Nanobody variants against a GreA/GreB C-terminal domain protein

The starting design is a 123-residue nanobody (VHH) modelled against a Flavobacteriaceae protein containing the C-terminal domain of transcription elongation factor GreA/GreB. All structures and outcomes here are computed predictions, not measurements.

Target: MKHNELIIEENEFELLKKIINSPQKKTDNVYKQSVRRLENELKSAKILKNEEMPADIVRINSSITVKIEPNLIRDFKIVFPEKSNITQNKLSILSPMALALYGYSVNDEISWQFPSGINKIKILKVQ

Starting design: QVQLQESGGGLVQPGGSLRLSCAASGDIFIIYTMGWYRQAPGHQRELVAVKNSGDYPDYTESVKGRFTISRDNARKMVYLQMNSLKPEDTAVYYCNAAYLPLGEDYADIEDYWGQGTQVTVSS

Predicted structure:
Amino acid sequence: MKHNELIIEENEFELLKKIINSPQKKTDNVYKQSVRRLENELKSAKILKNEEMPADIVRINSSITVKIEPNLIRDFKIVFPEKSNITQNKLSILSPMALALYGYSVNDEISWQFPSGINKIKILKVQ
Amino acid sequence: QVQLQESGGGLVQPGGSLRLSCAASGDIFIIYTMGWYRQAPGHQRELVAVKNSGDYPDYTESVKGRFTISRDNARKMVYLQMNSLKPEDTAVYYCNAAYLPLGEDYADIEDYWGQGTQVTVSS
């Protein structure tokens, strides 16, 4: 992670705590892994006001472009759950992939567990 | 659930140019990564170029500077402009659409393929 620690806006910090602590019907391993990562990082997060946030960090309302090995380039916007619309590339913050990418920056890479194996996801652009 | 049809292949002299087209039909085009692959006899199918619905093309090294991928989202078309063609570019060229389901609890990348179009560069 480019910034050594989670850098998070103060209102988003409170929202993510609620998400992590809420009862969820989802039991899939991908969701659980994303939640565990954020749970650990929130413990020592650097909390900033909105105007102090670096521009290259993945947040709620970020439009991002990722490269998924070997050859997929995917665009989406991370949104509040009620604004989700997959056919318009709007992905809920509650989704496992949005949670896994949250707080990373441009040029960061994460490993993602697909059913067929682990592939790298590189963040190409954040707006 | 997308169907792909390539056209524009043919025979060309070294140094020549061709433009391949791929027409897509079916579901929402903008959610796919579109691409071109090629397969020469005795070789595995290899990537040539990919393009998201936005600003990001990517190319295999051997075609950089010579080939250009483009797409027309409104018409559901993908193009490969091939310039400065060489005998080693001889292959069947395939259009590809790749989709990563981003909804709940997601699955592997799904690929859809066209039938292929022959490009022959005569020495």

Numbering is sequential along each chain, with no antibody scheme. The binder sits along the target strand running from L72 to F76. CDR2 covers target I73 and D75 and reaches K125, while CDR3 lies against target L72, R74, F76, M97 and the P115–S116 loop. CDR1 meets the strand and target T87, and framework residues Y37 and L47 contact target N71.

Variant 1. With I28L, I30W and G103A, the binder likely ranks below the working design. In CDR1, I28 rests against target T87 and I30 grazes T87 and N89; in CDR3, G103 skims target I86. The variant has no reliable placement, so its contacts cannot be read. The added bulk may fit poorly beside this target loop, but the three effects cannot be separated.

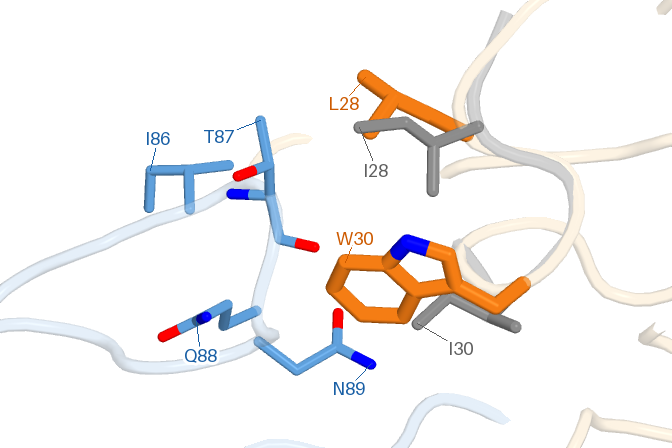
I30W and I28L laid onto the earlier pose near target I86, T87, Q88 and N89, with old side chains gray, new ones orange and target residues blue. The close-ups each come from a single predicted structure, whose polar contacts are dashed; the description keeps to bonds found in a majority of the models.

Variant 2. Under S53K and D105N, interaction with the target is predicted to be disfavoured. S53 in CDR2 lies at the edge of target D75, but the longer lysine forms no lasting salt bridge or other contact. N105 in CDR3 removes a negative charge near target D28 and also finds no partner. Both changes look sensible by charge, and the contacts do not explain the loss.

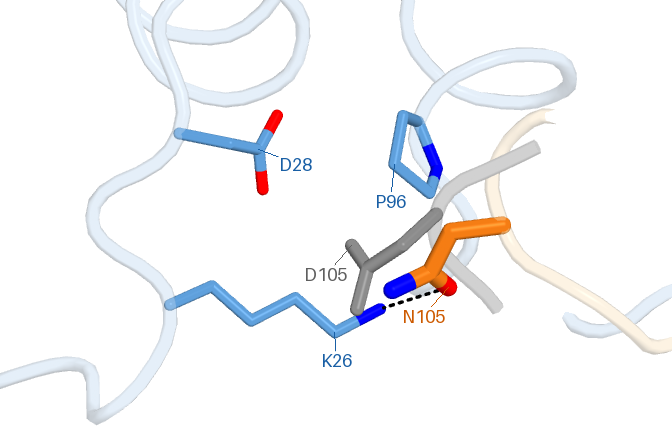
D105N with target K26, D28 and P96.

Variant 3. L102M and D108A, applied to this binder, yield a far looser predicted complex, with no dependable pose. Both are in CDR3, where L102 nestles among target R74, F76, L91 and M97, and D108 lies against P115 and hydrogen-bonds to the backbone and side chain of S116. Alanine cannot make those bonds, and flexible methionine may fill the hydrophobic patch less well.

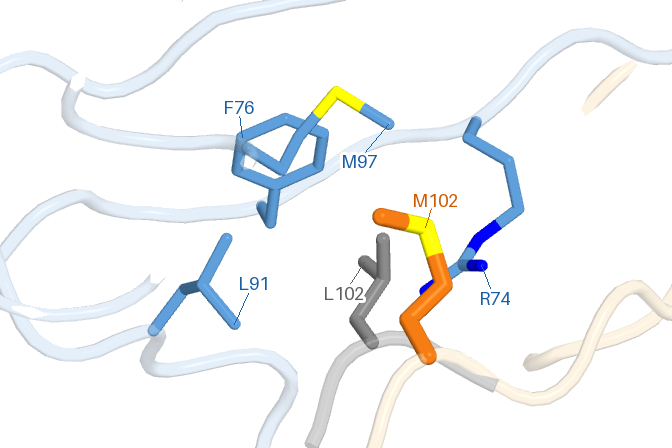
L102M with target R74, F76, L91 and M97.

Variant 4. The combination of I28V, N52W and D58L is likely a setback. Valine shortens the side chain facing target T87. In CDR2, tryptophan replaces a small residue that lies against target I73 and hydrogen-bonds to D75, while leucine cannot keep the salt bridge from D58 to target K67. The model finds no convincing pose, perhaps because bulky, greasy groups now face a partly charged surface.

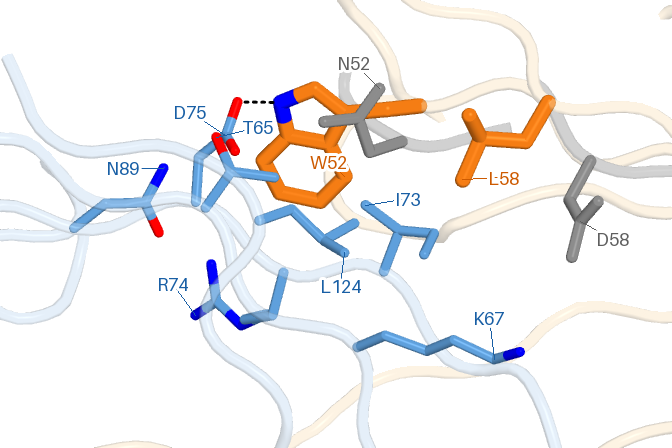
N52W and D58L with target K67, I73, D75 and their neighbours.

Variant 5. With D55S and L100Y, predicted affinity falls sharply and the placement becomes uncertain. Serine gives up the CDR2 salt bridge to target K125. L100 in CDR3 sits against target L72, M97 and F114, with a backbone hydrogen bond to R74. A tyrosine ring may fit that space poorly, though the lost charge could matter too.

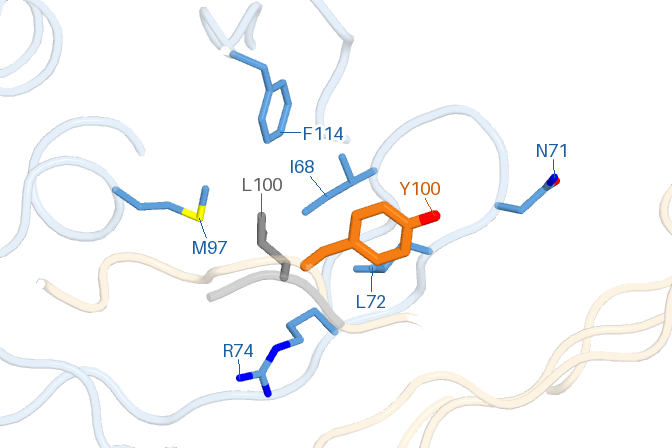
L100Y laid onto the earlier pose with target L72, R74, M97 and F114.

Variant 6. The short version for I28T, D58K and A98R: likely better binding. T28 keeps the contact with target T87. K58 trades the salt bridge with target K67 for a hydrogen bond to N71. In CDR3, where A98 only brushes target L72, R98 lies against it and hydrogen-bonds to the backbone of P70. Long hydrogen-bond donors seem to suit this target loop, although no mutation is tested alone. All three enter the working design.

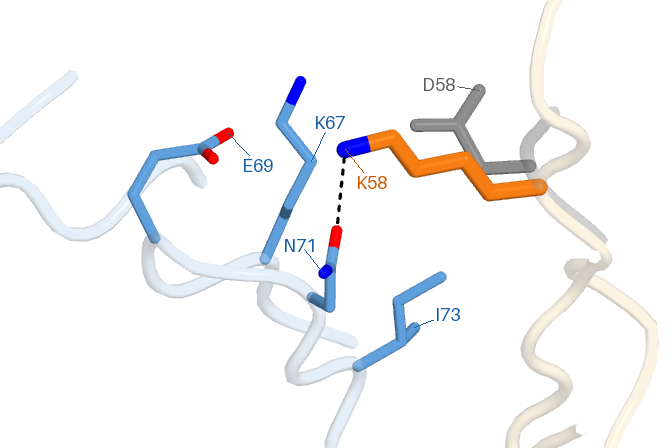
D58K with target K67, E69, N71 and I73.

Variant 7. With I30R and I109L, the binder likely ranks far below the working design. I30 now rests against target Q88 and hydrogen-bonds through its backbone to N89, while I109 in CDR3 contacts target L72. No trustworthy pose remains. Arginine may disturb CDR1, or leucine's different branching may spoil the fit against L72.

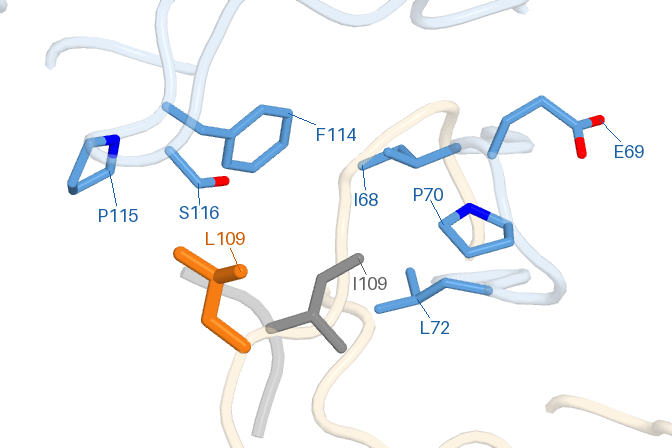
I109L laid onto the earlier pose with target L72, F114, P115 and their neighbours.

Variant 8. Under I30G, S53H and L100V, the interaction is expected to be strongly disfavoured. G30 loses target Q88 and N89, and H53 loses the backbone and side-chain hydrogen bonds that serine makes to target D75 in the working design. V100 keeps target L72, F114 and the bond to R74, but no longer reaches M97. Binder R98 gains some packing with target P70, while binder N52, Y56 and K58 each lose a contact. The smaller and bulkier replacements together appear to loosen all three CDRs.

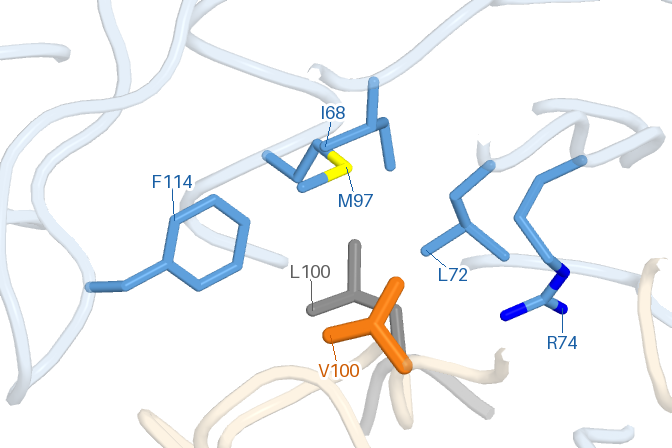
L100V with target I68, L72, R74, M97 and F114.

Variant 9. N52H and G103N, applied to the working design, yield a much weaker predicted binder, with no well-defined pose. Histidine puts a ring where N52 fits against target I73 and D75. Asparagine adds a side chain where G103 passes close to target I86, L91, S95 and P96. Crowding at either site is plausible, as it is for the earlier N52W and G103A.

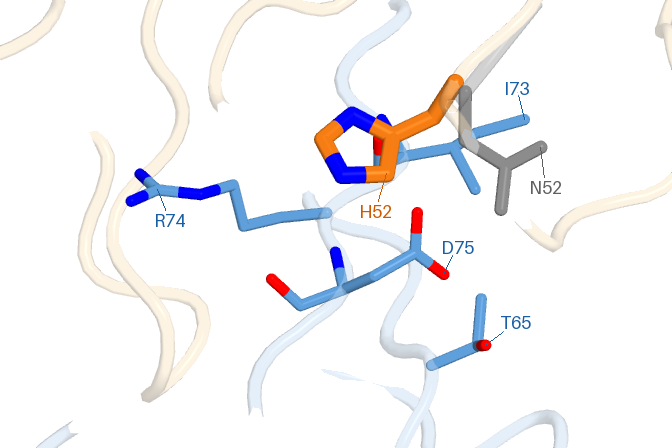
N52H laid onto the earlier pose with target T65, I73, R74 and D75.

Variant 10. The pairing of Y56T and L100E is likely a major setback. Y56 in CDR2 spreads its ring across target T65, I73, L124 and K125, an area too broad for threonine. Glutamate brings a charge to the hydrophobic site formed by target L72, M97 and F114. Either could explain why the variant has no reliable placement.

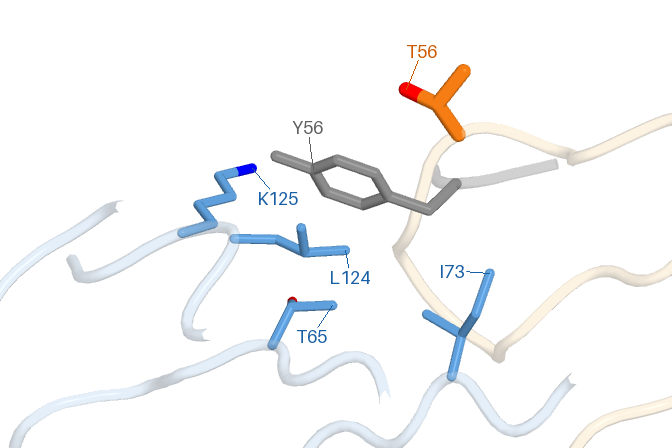
Y56T laid onto the earlier pose with target T65, I73, L124 and K125.

Variant 11. With D105S and E110T, the predicted affinity of the binder rises. Neither CDR3 position holds a persistent target contact, before or after. The gains appear in CDR2: V50 meets target N71, the G54 backbone hydrogen-bonds to target D75, and K58 forms a salt bridge with target E69. Removing two negative charges may help indirectly, but D105N also removes one in unsuccessful variant 2, so the cause is uncertain. Both mutations join the working design.

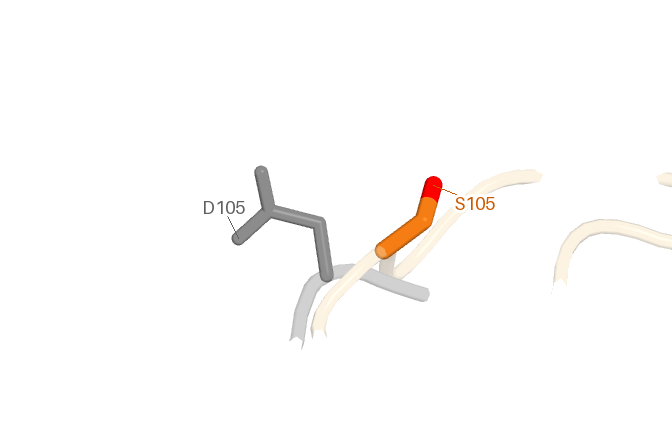
D105S, with no target residue close enough to be drawn.

Variant 12. The short version for I31Y and G103F: likely worse binding. I31 in CDR1 contacts target T87 and makes a backbone hydrogen bond to R74; tyrosine leans on R74 and N89 without that bond. F103 gains packing against target N85, I86, K90 and L91. Meanwhile, binder T28 loses target T87, and binder I30 and S53 lose their backbone bonds to N89 and D75. The rings seem to gain surface contact by displacing neighbouring loops.

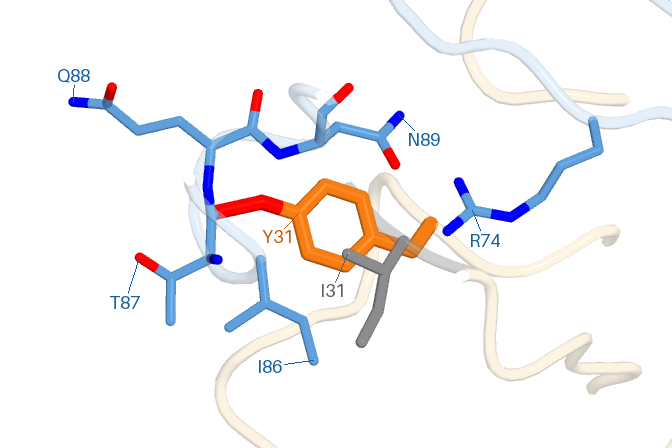
I31Y with target R74, I86, T87, Q88 and N89.

Variant 13. With G54N, L100V and Y106F, the binder likely ranks far below the working design, and its pose is unresolved. Asparagine may constrain the backbone that bonds to target D75. Valine shortens a side chain that now reaches target I68 as well as L72, R74, M97 and F114. Phenylalanine removes the hydroxyl from a CDR3 ring lying against target V30 and P115. L100V also appears in variant 8, making it a suspect, though it is never isolated.

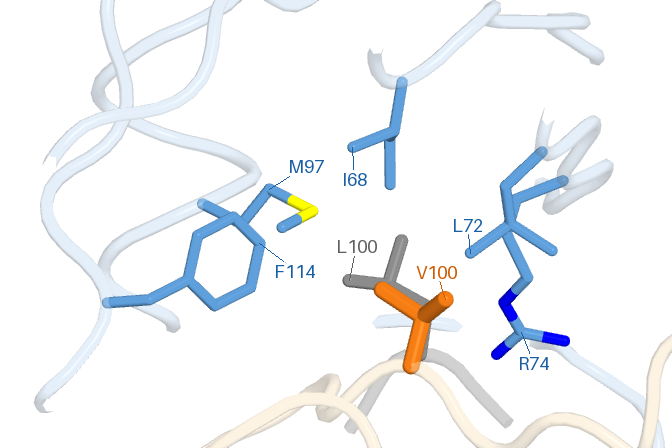
L100V with target I68, L72, R74, M97 and F114.

Variant 14. Under I30G, Y56G and L102F, the modelled interaction is strongly disfavoured, and the binder docks differently. G30 leaves target Q88 and N89 and only skims target V30. G56 loses all of tyrosine's packing. F102 keeps target R74, F76 and M97, and exchanges L91 for V66, I68 and F114. Its broader hydrophobic contact apparently cannot make up for the rearranged interface.

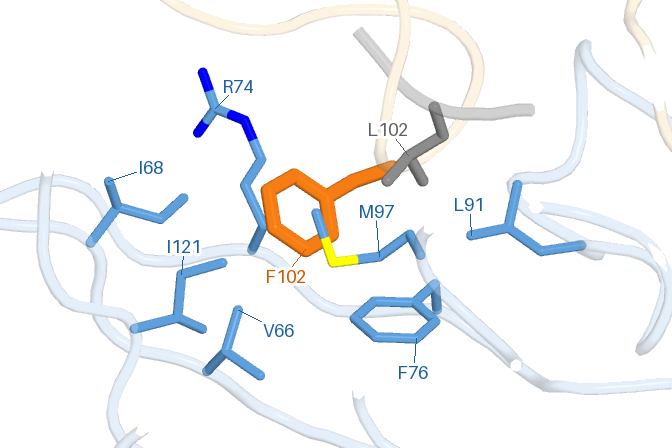
L102F with target V66, I68, R74, F76, L91, M97 and I121.

Variant 15. S53N and Y56G, applied to the working design, yield a far looser predicted complex with no credible pose. Asparagine may be too long to reproduce serine's hydrogen bonding to target D75. Glycine again removes the ring covering target T65, I73, L124 and K125. Both supports for CDR2 are altered, so neither can be blamed alone.

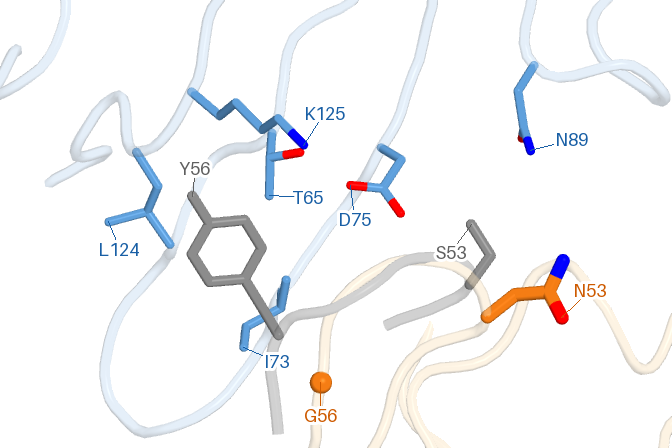
Y56G and S53N with target T65, I73, D75, N89, L124 and K125.

The best design is variant 11, carrying I28T, D58K, A98R, D105S and E110T. It is predicted to bind far better than the start, with moderate confidence in the modelled interface.

Final design: QVQLQESGGGLVQPGGSLRLSCAASGDTFIIYTMGWYRQAPGHQRELVAVKNSGDYPKYTESVKGRFTISRDNARKMVYLQMNSLKPEDTAVYYCNARYLPLGESYADITDYWGQGTQVTVSS

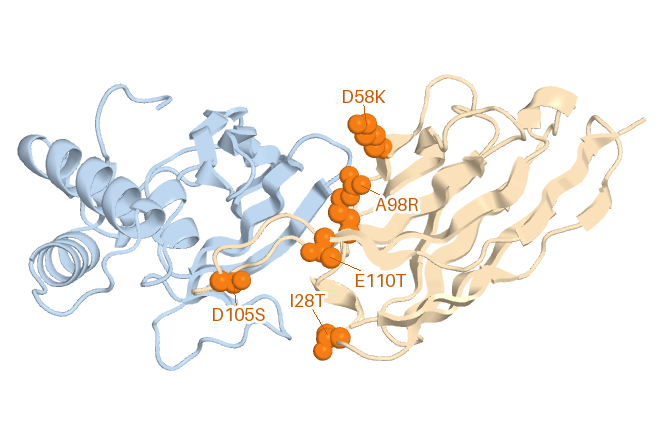
The final complex, with the target pale blue, the binder pale orange and side chains that differ from the start shown as orange spheres.

The predictions favour a binder that grips the target's L72–F76 strand from both sides. In CDR3, leucines at 100 and 102 and isoleucine at 109 cover the hydrophobic surface around target L72, F76, L91, M97 and F114, while Y106 and D108 hold the P115–S116 loop. CDR2 does best with compact N52, S53 and G54 around target D75, an acid at 55 for K125, and an aromatic ring at 56 over I73 and L124. Long basic residues at binder positions 58 and 98 suit the target's E69–N71 loop. CDR1 fares best with T28, I30 and I31 beside target T87–N89, and neutral polar residues are favoured together at binder positions 105 and 110.

Because every variant combines mutations, the cautions are inferences. The predictions argue against added bulk at binder positions 30, 31, 52–54 and 103, against shrinking 30 or 56, and against changing the shape or charge of the CDR3 leucines. Extra packing appears to be a poor trade when it costs the hydrogen bonds that hold the loops against the target.